# Design review: an antibody Fv against a Roseobacteraceae phage tail protein

The starting design is an antibody Fv that sits on a mostly loop-built surface of a phage tail protein from Roseobacteraceae. All structures and binding effects here are computed, not measured.

Target: MPETLITDTGERLLALATGSGAQVEITHIAIGDANGLAYDPSYDQTALVNEIARAPIELQSQVDANSWRVKVSFPATMQQAYVREIGAYDVDGNLVTIWAGLDVEPRQVGVVDYLIDHVLGFSRTAEGLLIVSAPDDETENFRMATTRMLAELAHQQFLQSEAIRAGLSAF

Starting design: VH: QVQLQQSGAELARPGASVKLSCKATGYTFTDHNIQWVKQRPGQGMEWIGAINPNNGKPRYTQKFKGKATLTADKSSSTAFMQLRSLASEDSAVYYCARLDIYRGDPLLDYWGQGTTLTVSS VL: QAVVTQESALTTSPGETVTLTCRSSTGAVRTGHQANWVQEKPDHLFTGLIGGASNRLPGVPARFSGSLIGDKAALTITGAQTEDEAIYFCALTYQGYLVFGGGTKLTVL

Co-folded model of the target and the binder:
């Protein structure tokens, strides 16, 4: 299964942020083709196996205290390749997270625009220590708020139906 | 038409070094990786490593770290493998092969004709 | 170190269907192992046949097909022909490195 790792470098940066009151600032997403050969990522990685492009994160939406949904696009005019690895980089160019895996379905770039819509998840120990430096994704924020509202309505309908059933059973 | 043309047979003394070449034609050299494979009679095939000609970065199996050095020259569309500290076990046929990475399922599609290396005792 | 195992030899007749297998010492062969099949004919003539376990190179005869069967990668030749007499190697990917099997000598009588 594909898996996001926080690298040893990323863990070290989080530890330094704890001691200094600073935050680790995620700014860029890189994509790579792994030279065509599948692999599971390792904690000691400091770079993608073969980076083919890097771009600033275009939009972010915080999903919960420890995770962000990020969007970044790569244009159809870039060199054609098959993406097998994704890395998140901080403002200083350190590889903080890497996503790759033996079962990753590669995605083609350089033919159509490639939109990465990816959730960066961190442990609870990273809470408050990370920031994703990108504009808010207002469409995603609206979609999540709408989904939460619909889920609450469905829950209230379930509670109402259970109350009716309980009342009928008393007779 | 894709073709990988390897250099001719080599005869070397123990302890010497040799540099084998693999010239690519019929495609954009920097778009695909070149693999290097060793074949000894009765030993099957061993993958030595690969080079990405676009950035010049090689990868090696552990067995061949320190033994083989892989390089690529963009201007001549040629990949090279240098073998150092030659010994009798280095006598083999060495192949270059292209891994087509512009596919969702990469493929070892085109192979060189092989270079026979003989290390005389 | 992973070991890739193939039958050392198989014999078939023209028109018969034959299946060559490729086994991994690490367990079941999966799509992530990116199985490749390569044909060696006399005088060191190597030709790629199959990549990604099942994707046939253009120009390779349709009688060659690749699949995952049980725990193994398989190369099936449907309607074998005398020119198919060759040595067939499989290669599997392990953590970004390739490992070759010992090769299967196919004899077509």

Binder residues carry the prefix H: or L: for the heavy or light chain, and target residues carry none. Numbering is sequential along each chain, not by an antibody scheme.

The Fv closes around the target loop from N35 to D40. H:L99, L:Q34, L:T93 and L:L98 surround L37, while H:N33 and H:N52 hydrogen-bond to N35. CDR-H3 covers G36 and reaches Q79, Q80 and R84, and L:R30 forms a salt bridge with D103. Each design is compared with its parent, the best design so far.

## 1. T to Q at position L:93

With T to Q at position L:93, the binder is predicted to bind more strongly than the parent. This CDR-L3 residue stays against L37 and now hydrogen-bonds to the A38 backbone, probably thanks to glutamine's longer reach. Elsewhere, H:I101 gains contact with N35 and L:Q95 with Y39, while H:N33 and H:Y102 lose hydrogen bonds to the target backbone. The mutation is carried forward.

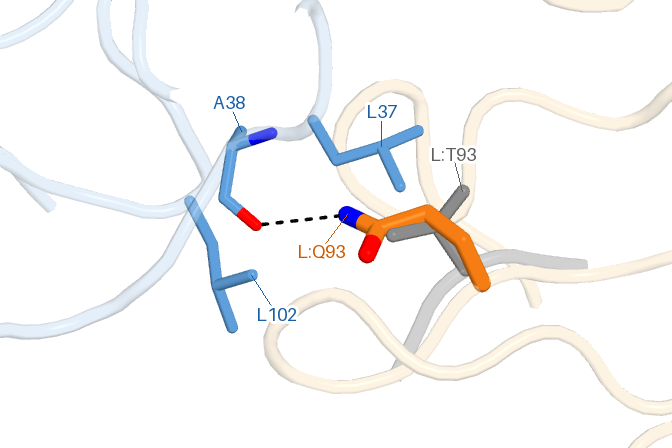
T to Q at position L:93, with the old side chain gray, the new one orange, and target L37, A38 and L102 blue. These views use one predicted model apiece and draw its polar contacts as dashes; some don't hold up in repeat predictions, and the text doesn't count them.

## 2. P to K at position H:106

Introducing P to K at position H:106 sharply lowers predicted affinity. The CDR-H3 proline rests against G36 and R84, whereas the variant cannot be placed reliably. Lysine may loosen the loop and bring positive charge too near R84. Proline stays.

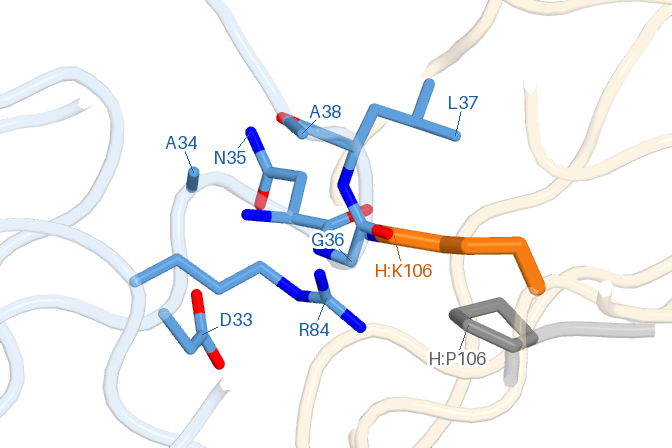
P to K at position H:106, overlaid on the parent's pose near G36 and R84.

## 3. Mutations at H:33, H:104 and L:32

Combining N to Y at position H:33, G to T at position H:104 and G to E at position L:32 seems to hurt predicted binding badly. In the parent, H:N33 contacts N35, the H:G104 backbone hydrogen-bonds to R84, and L:G32 grazes A38, L102 and D103. The variant has no dependable placement. Crowding or repulsion from D103 is plausible, but no single mutation can be blamed. None is kept.

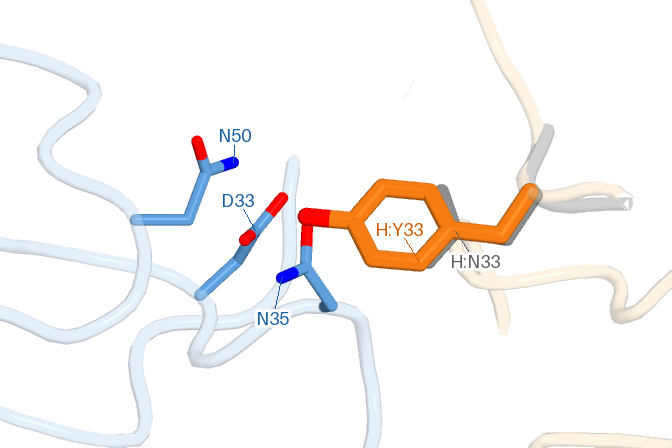
N to Y at position H:33, overlaid on the parent's pose near D33, N35 and N50.

## 4. G to L at position L:32

The variant with G to L at position L:32 shows far poorer predicted binding. Its binding mode is uncertain, but the space between CDR-L1 and target L102 and D103 may be too small for leucine. The parent stands.

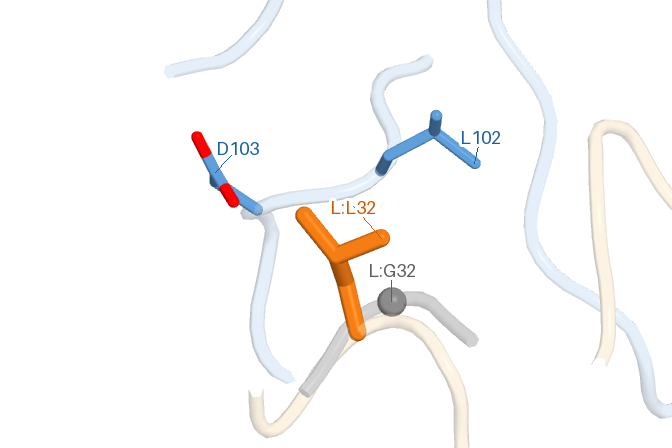
G to L at position L:32, with L102 and D103.

## 5. Q to L at position L:93

Swapping Q to L at position L:93 is expected to leave a much weaker binder. No reliable complex emerges. Leucine could suit L37 but cannot hydrogen-bond to A38. The starting threonine also lacks that bond, so leucine's branched bulk may add to the cost. Glutamine stays.

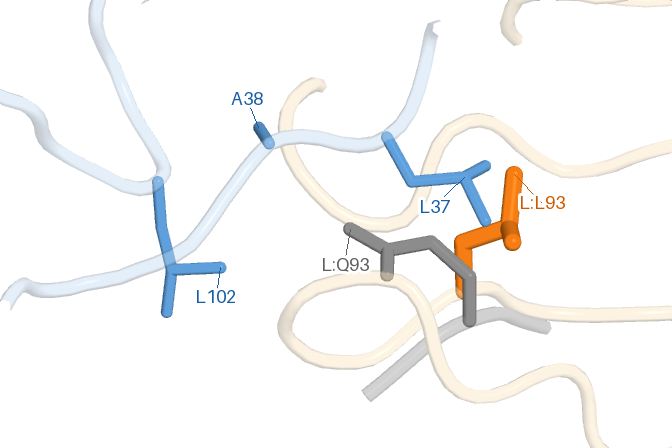
Q to L at position L:93, overlaid on the parent's pose near L37, A38 and L102.

## 6. Mutations at H:52, H:99 and L:96

With N to T at position H:52, L to Y at position H:99 and G to L at position L:96, the binder is predicted to bind far more weakly. The parent's H:N52 hydrogen-bonds to N35, and the other two positions border L37. The new contacts are uncertain. A lost bond or an overfilled L37 pocket could each contribute, and all three mutations are dropped.

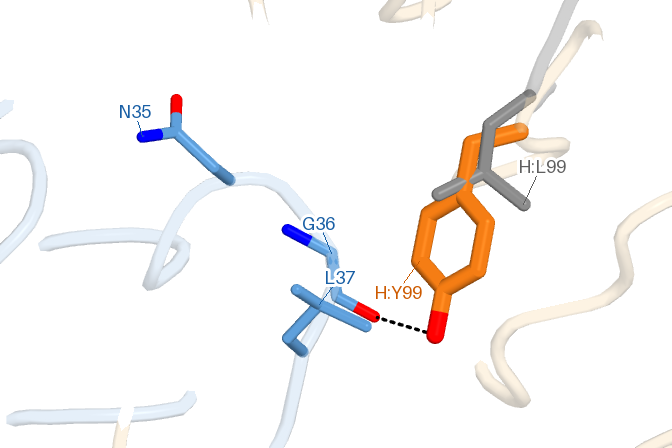
L to Y at position H:99, with N35, G36 and L37.

## 7. L to I at position H:99

Introducing L to I at position H:99 greatly reduces computed affinity. Leucine lies against L37, and the variant finds no convincing fit. Isoleucine is equally large but branches nearer the backbone, suggesting that shape matters here beyond hydrophobicity. Leucine stays.

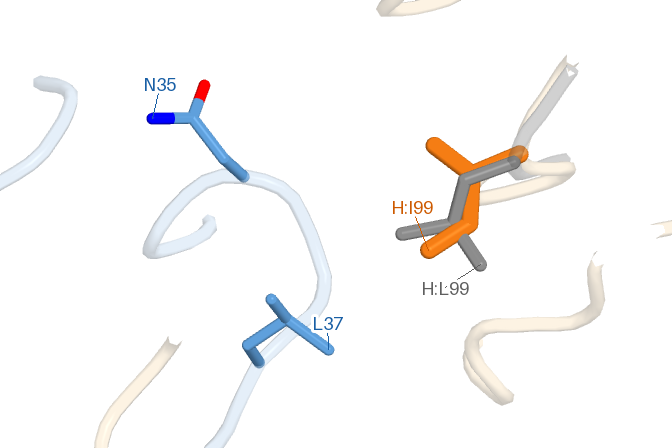
L to I at position H:99, overlaid on the parent's pose near N35 and L37.

## 8. Q to E at position L:95

The Q to E change at position L:95 seems to hurt modelled binding severely. Glutamine contacts Y39 and D40 and hydrogen-bonds to the D40 backbone. Glutamate's placement is unresolved, but it lacks the amide donor and would probably be repelled by D40. It is not kept.

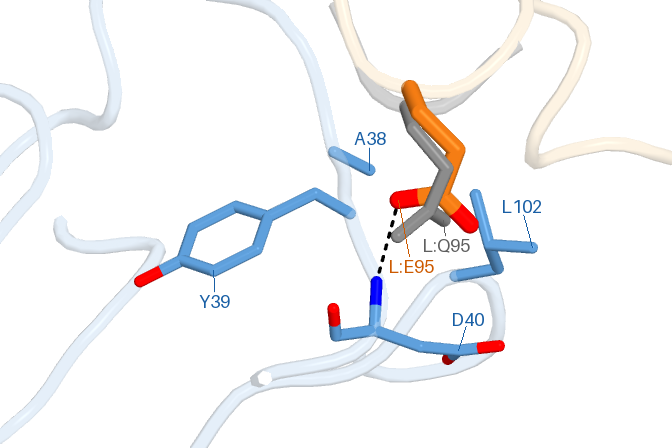
Q to E at position L:95, with A38, Y39 and D40.

## 9. N to H at position H:52

The variant with N to H at position H:52 shows much poorer predicted binding. This CDR-H2 residue loses its hydrogen bond and only brushes N35, while H:N33 trades its packing against N35 for a bond to that residue's backbone. The ring apparently cannot reproduce the amide's geometry. Asparagine stays.

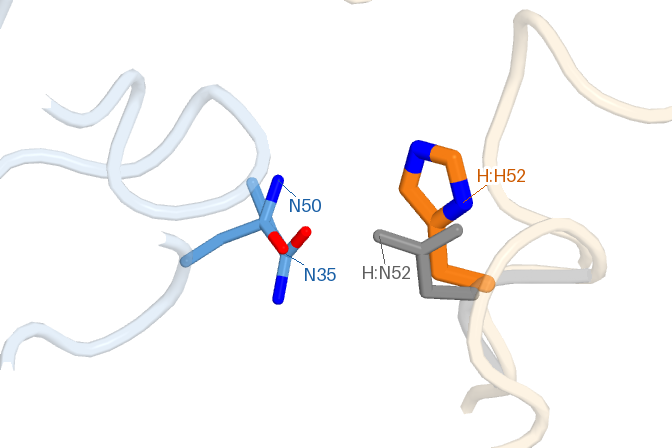
N to H at position H:52, with N35 and N50.

## 10. G to S at position L:32

Swapping G to S at position L:32 is expected to leave a weaker binder. Serine settles against L102, but L:Q95 loses its packing against D40. The penalty is milder than leucine's, consistent with limited room, and a hydroxyl may be a poor partner for nonpolar L102. Glycine stays.

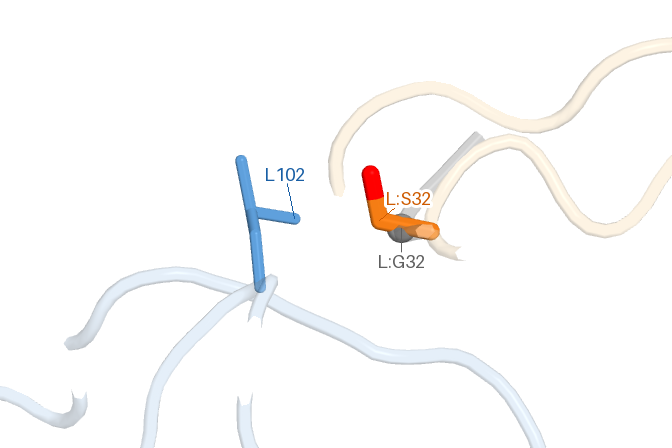
G to S at position L:32, with L102.

## 11. Y to K at position H:102

With Y to K at position H:102, the binder is predicted to bind more strongly. Tyrosine's hydrogen bond to Q79 gives way to a lysine that lies along Q80 and bonds to its backbone. The flexible chain may reach this loop more comfortably than a rigid ring. This design becomes the parent.

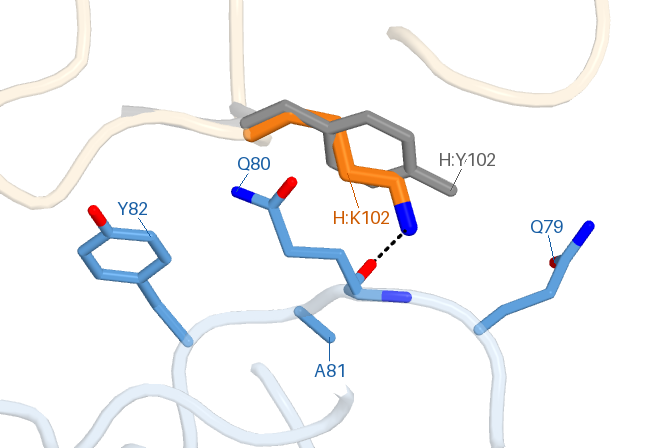
Y to K at position H:102, with Q79, Q80, A81 and Y82.

## 12. G to D at position H:104

Introducing G to D at position H:104 leaves predicted affinity about the same. Aspartate keeps the backbone hydrogen bond to R84 and adds contact with Y82. There appears to be room for a side chain, though the added contact brings no clear gain. The parent stands.

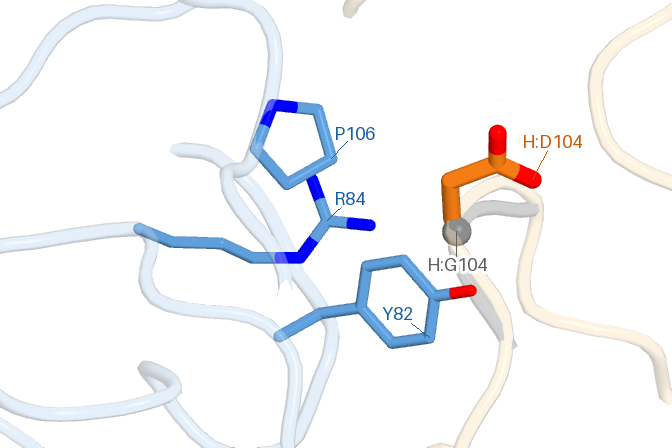
G to D at position H:104, with Y82, R84 and P106.

## 13. I to G at position H:101

The I to G change at position H:101 seems to hurt computed binding greatly. Isoleucine covers N35 and G36, whereas glycine only skims them and D33. H:K102 also loses its bond to Q80, so isoleucine may both supply surface and steady CDR-H3. It is retained.

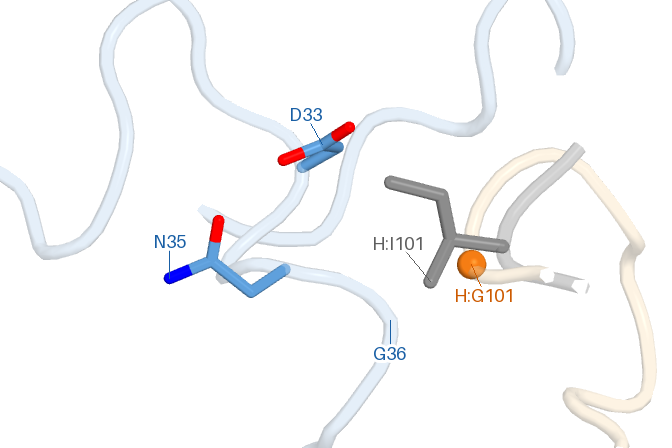
I to G at position H:101, with D33, N35 and G36.

## 14. Mutations at H:32, H:104 and L:57

The variant with H to Q at position H:32, G to E at position H:104 and L to A at position L:57 shows better predicted binding. Glutamate keeps the backbone bond to R84 and reaches Y82 and target P106, although it approaches the like-charged E105. The other two positions make no steady target contact before or after. The added packing may help, but no design isolates it. All three are carried forward.

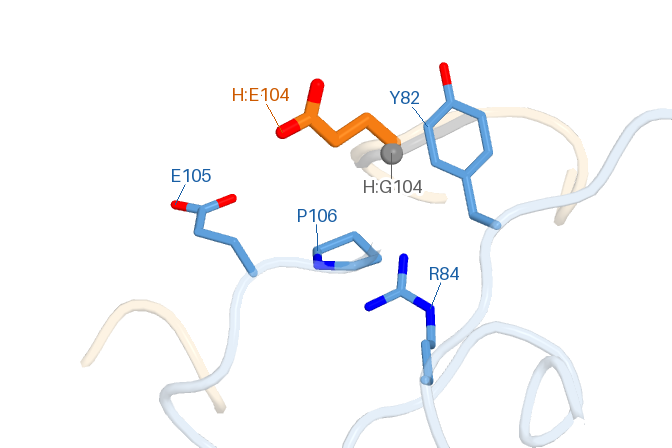
G to E at position H:104, with Y82, R84, E105 and P106.

## 15. G to A at position L:32

Swapping G to A at position L:32 is expected to leave an about equally good binder. The methyl group meets L102, which glycine only grazes, and L:Q95 gains a hydrogen bond to D40. A tiny nonpolar group seems to fit without clear benefit, so glycine stays.

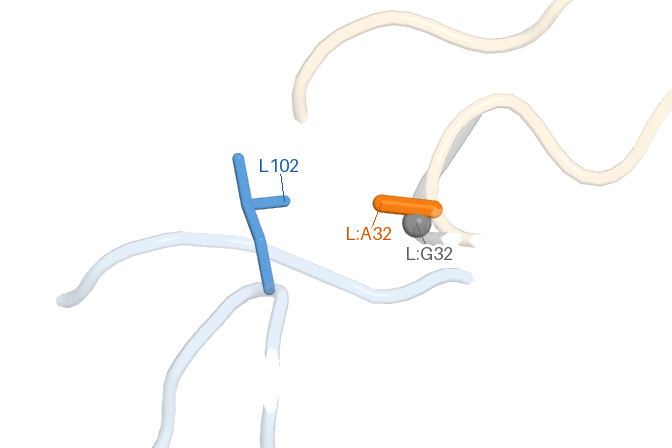
G to A at position L:32, with L102.

## 16. Mutations at H:33, L:95 and L:96

With N to H at position H:33, Q to R at position L:95 and G to N at position L:96, the binder is predicted to bind far more weakly. The parent residues line the loop from N35 to D40, and the variant yields no trustworthy arrangement. Arginine could in principle pair with D40, but every replacement is larger and may crowd the loop. Their effects cannot be separated, and none is kept.

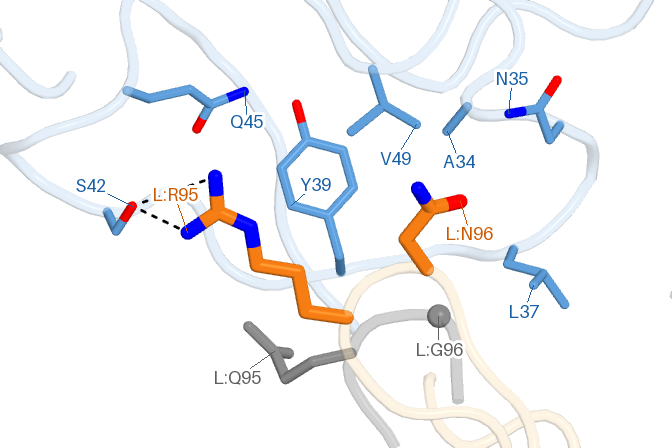
Q to R at position L:95 and G to N at position L:96, with N35, L37 and Y39.

## 17. Mutations at H:59, L:96 and L:98

Introducing R to Y at position H:59, G to E at position L:96 and L to F at position L:98 sharply lowers predicted affinity. In the parent, L:L98 presses against L37 and the other two lightly touch it. The variant's contacts cannot be assigned, so disruption around L37 is only a plausible cause. The parent stands.

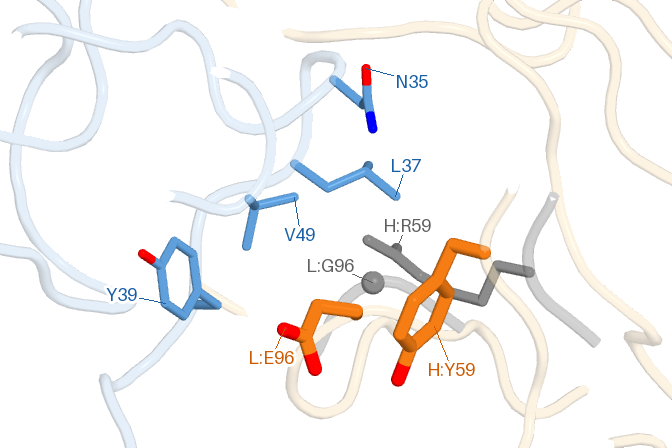
R to Y at position H:59 and G to E at position L:96, with N35, L37, Y39 and V49.

## The final design and what the target wants

Design 14 is the best overall, with a confidently modelled interface and far better predicted binding than the start. It carries H:Q32, H:K102, H:E104, L:A57 and L:Q93.

Final design: VH: QVQLQQSGAELARPGASVKLSCKATGYTFTDQNIQWVKQRPGQGMEWIGAINPNNGKPRYTQKFKGKATLTADKSSSTAFMQLRSLASEDSAVYYCARLDIKREDPLLDYWGQGTTLTVSS VL: QAVVTQESALTTSPGETVTLTCRSSTGAVRTGHQANWVQEKPDHLFTGLIGGASNRAPGVPARFSGSLIGDKAALTITGAQTEDEAIYFCALQYQGYLVFGGGTKLTVL

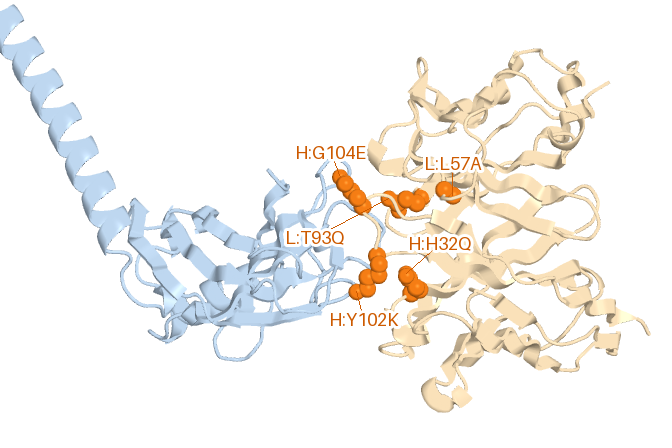
The final complex, with the target pale blue, the binder pale orange, and side chains that differ from the start as orange spheres.

The predictions favor a close-fitting pocket for L37, built from leucines at H:99 and L:98 and from glutamines at L:34 and L:93 that also bond to the target backbone. They favor neutral amides on either side, with H:N52 at N35 and L:Q95 at D40. In CDR-H3, they favor H:I101 and H:P106 over G36 and lysine at H:102 beside Q80. H:104 accepts an acidic side chain while keeping its backbone bond to R84. The polar contacts of H:D31, H:N55 and L:R30 persist, though their importance is untested.

The predictions argue against reshaping H:L99, placing leucine at L:93 or negative charge at L:95, stripping the side chain from H:101, and exceeding alanine's size at L:32. Every combination that enlarges H:N33 or L:G96 also fares badly, although neither position is tested alone.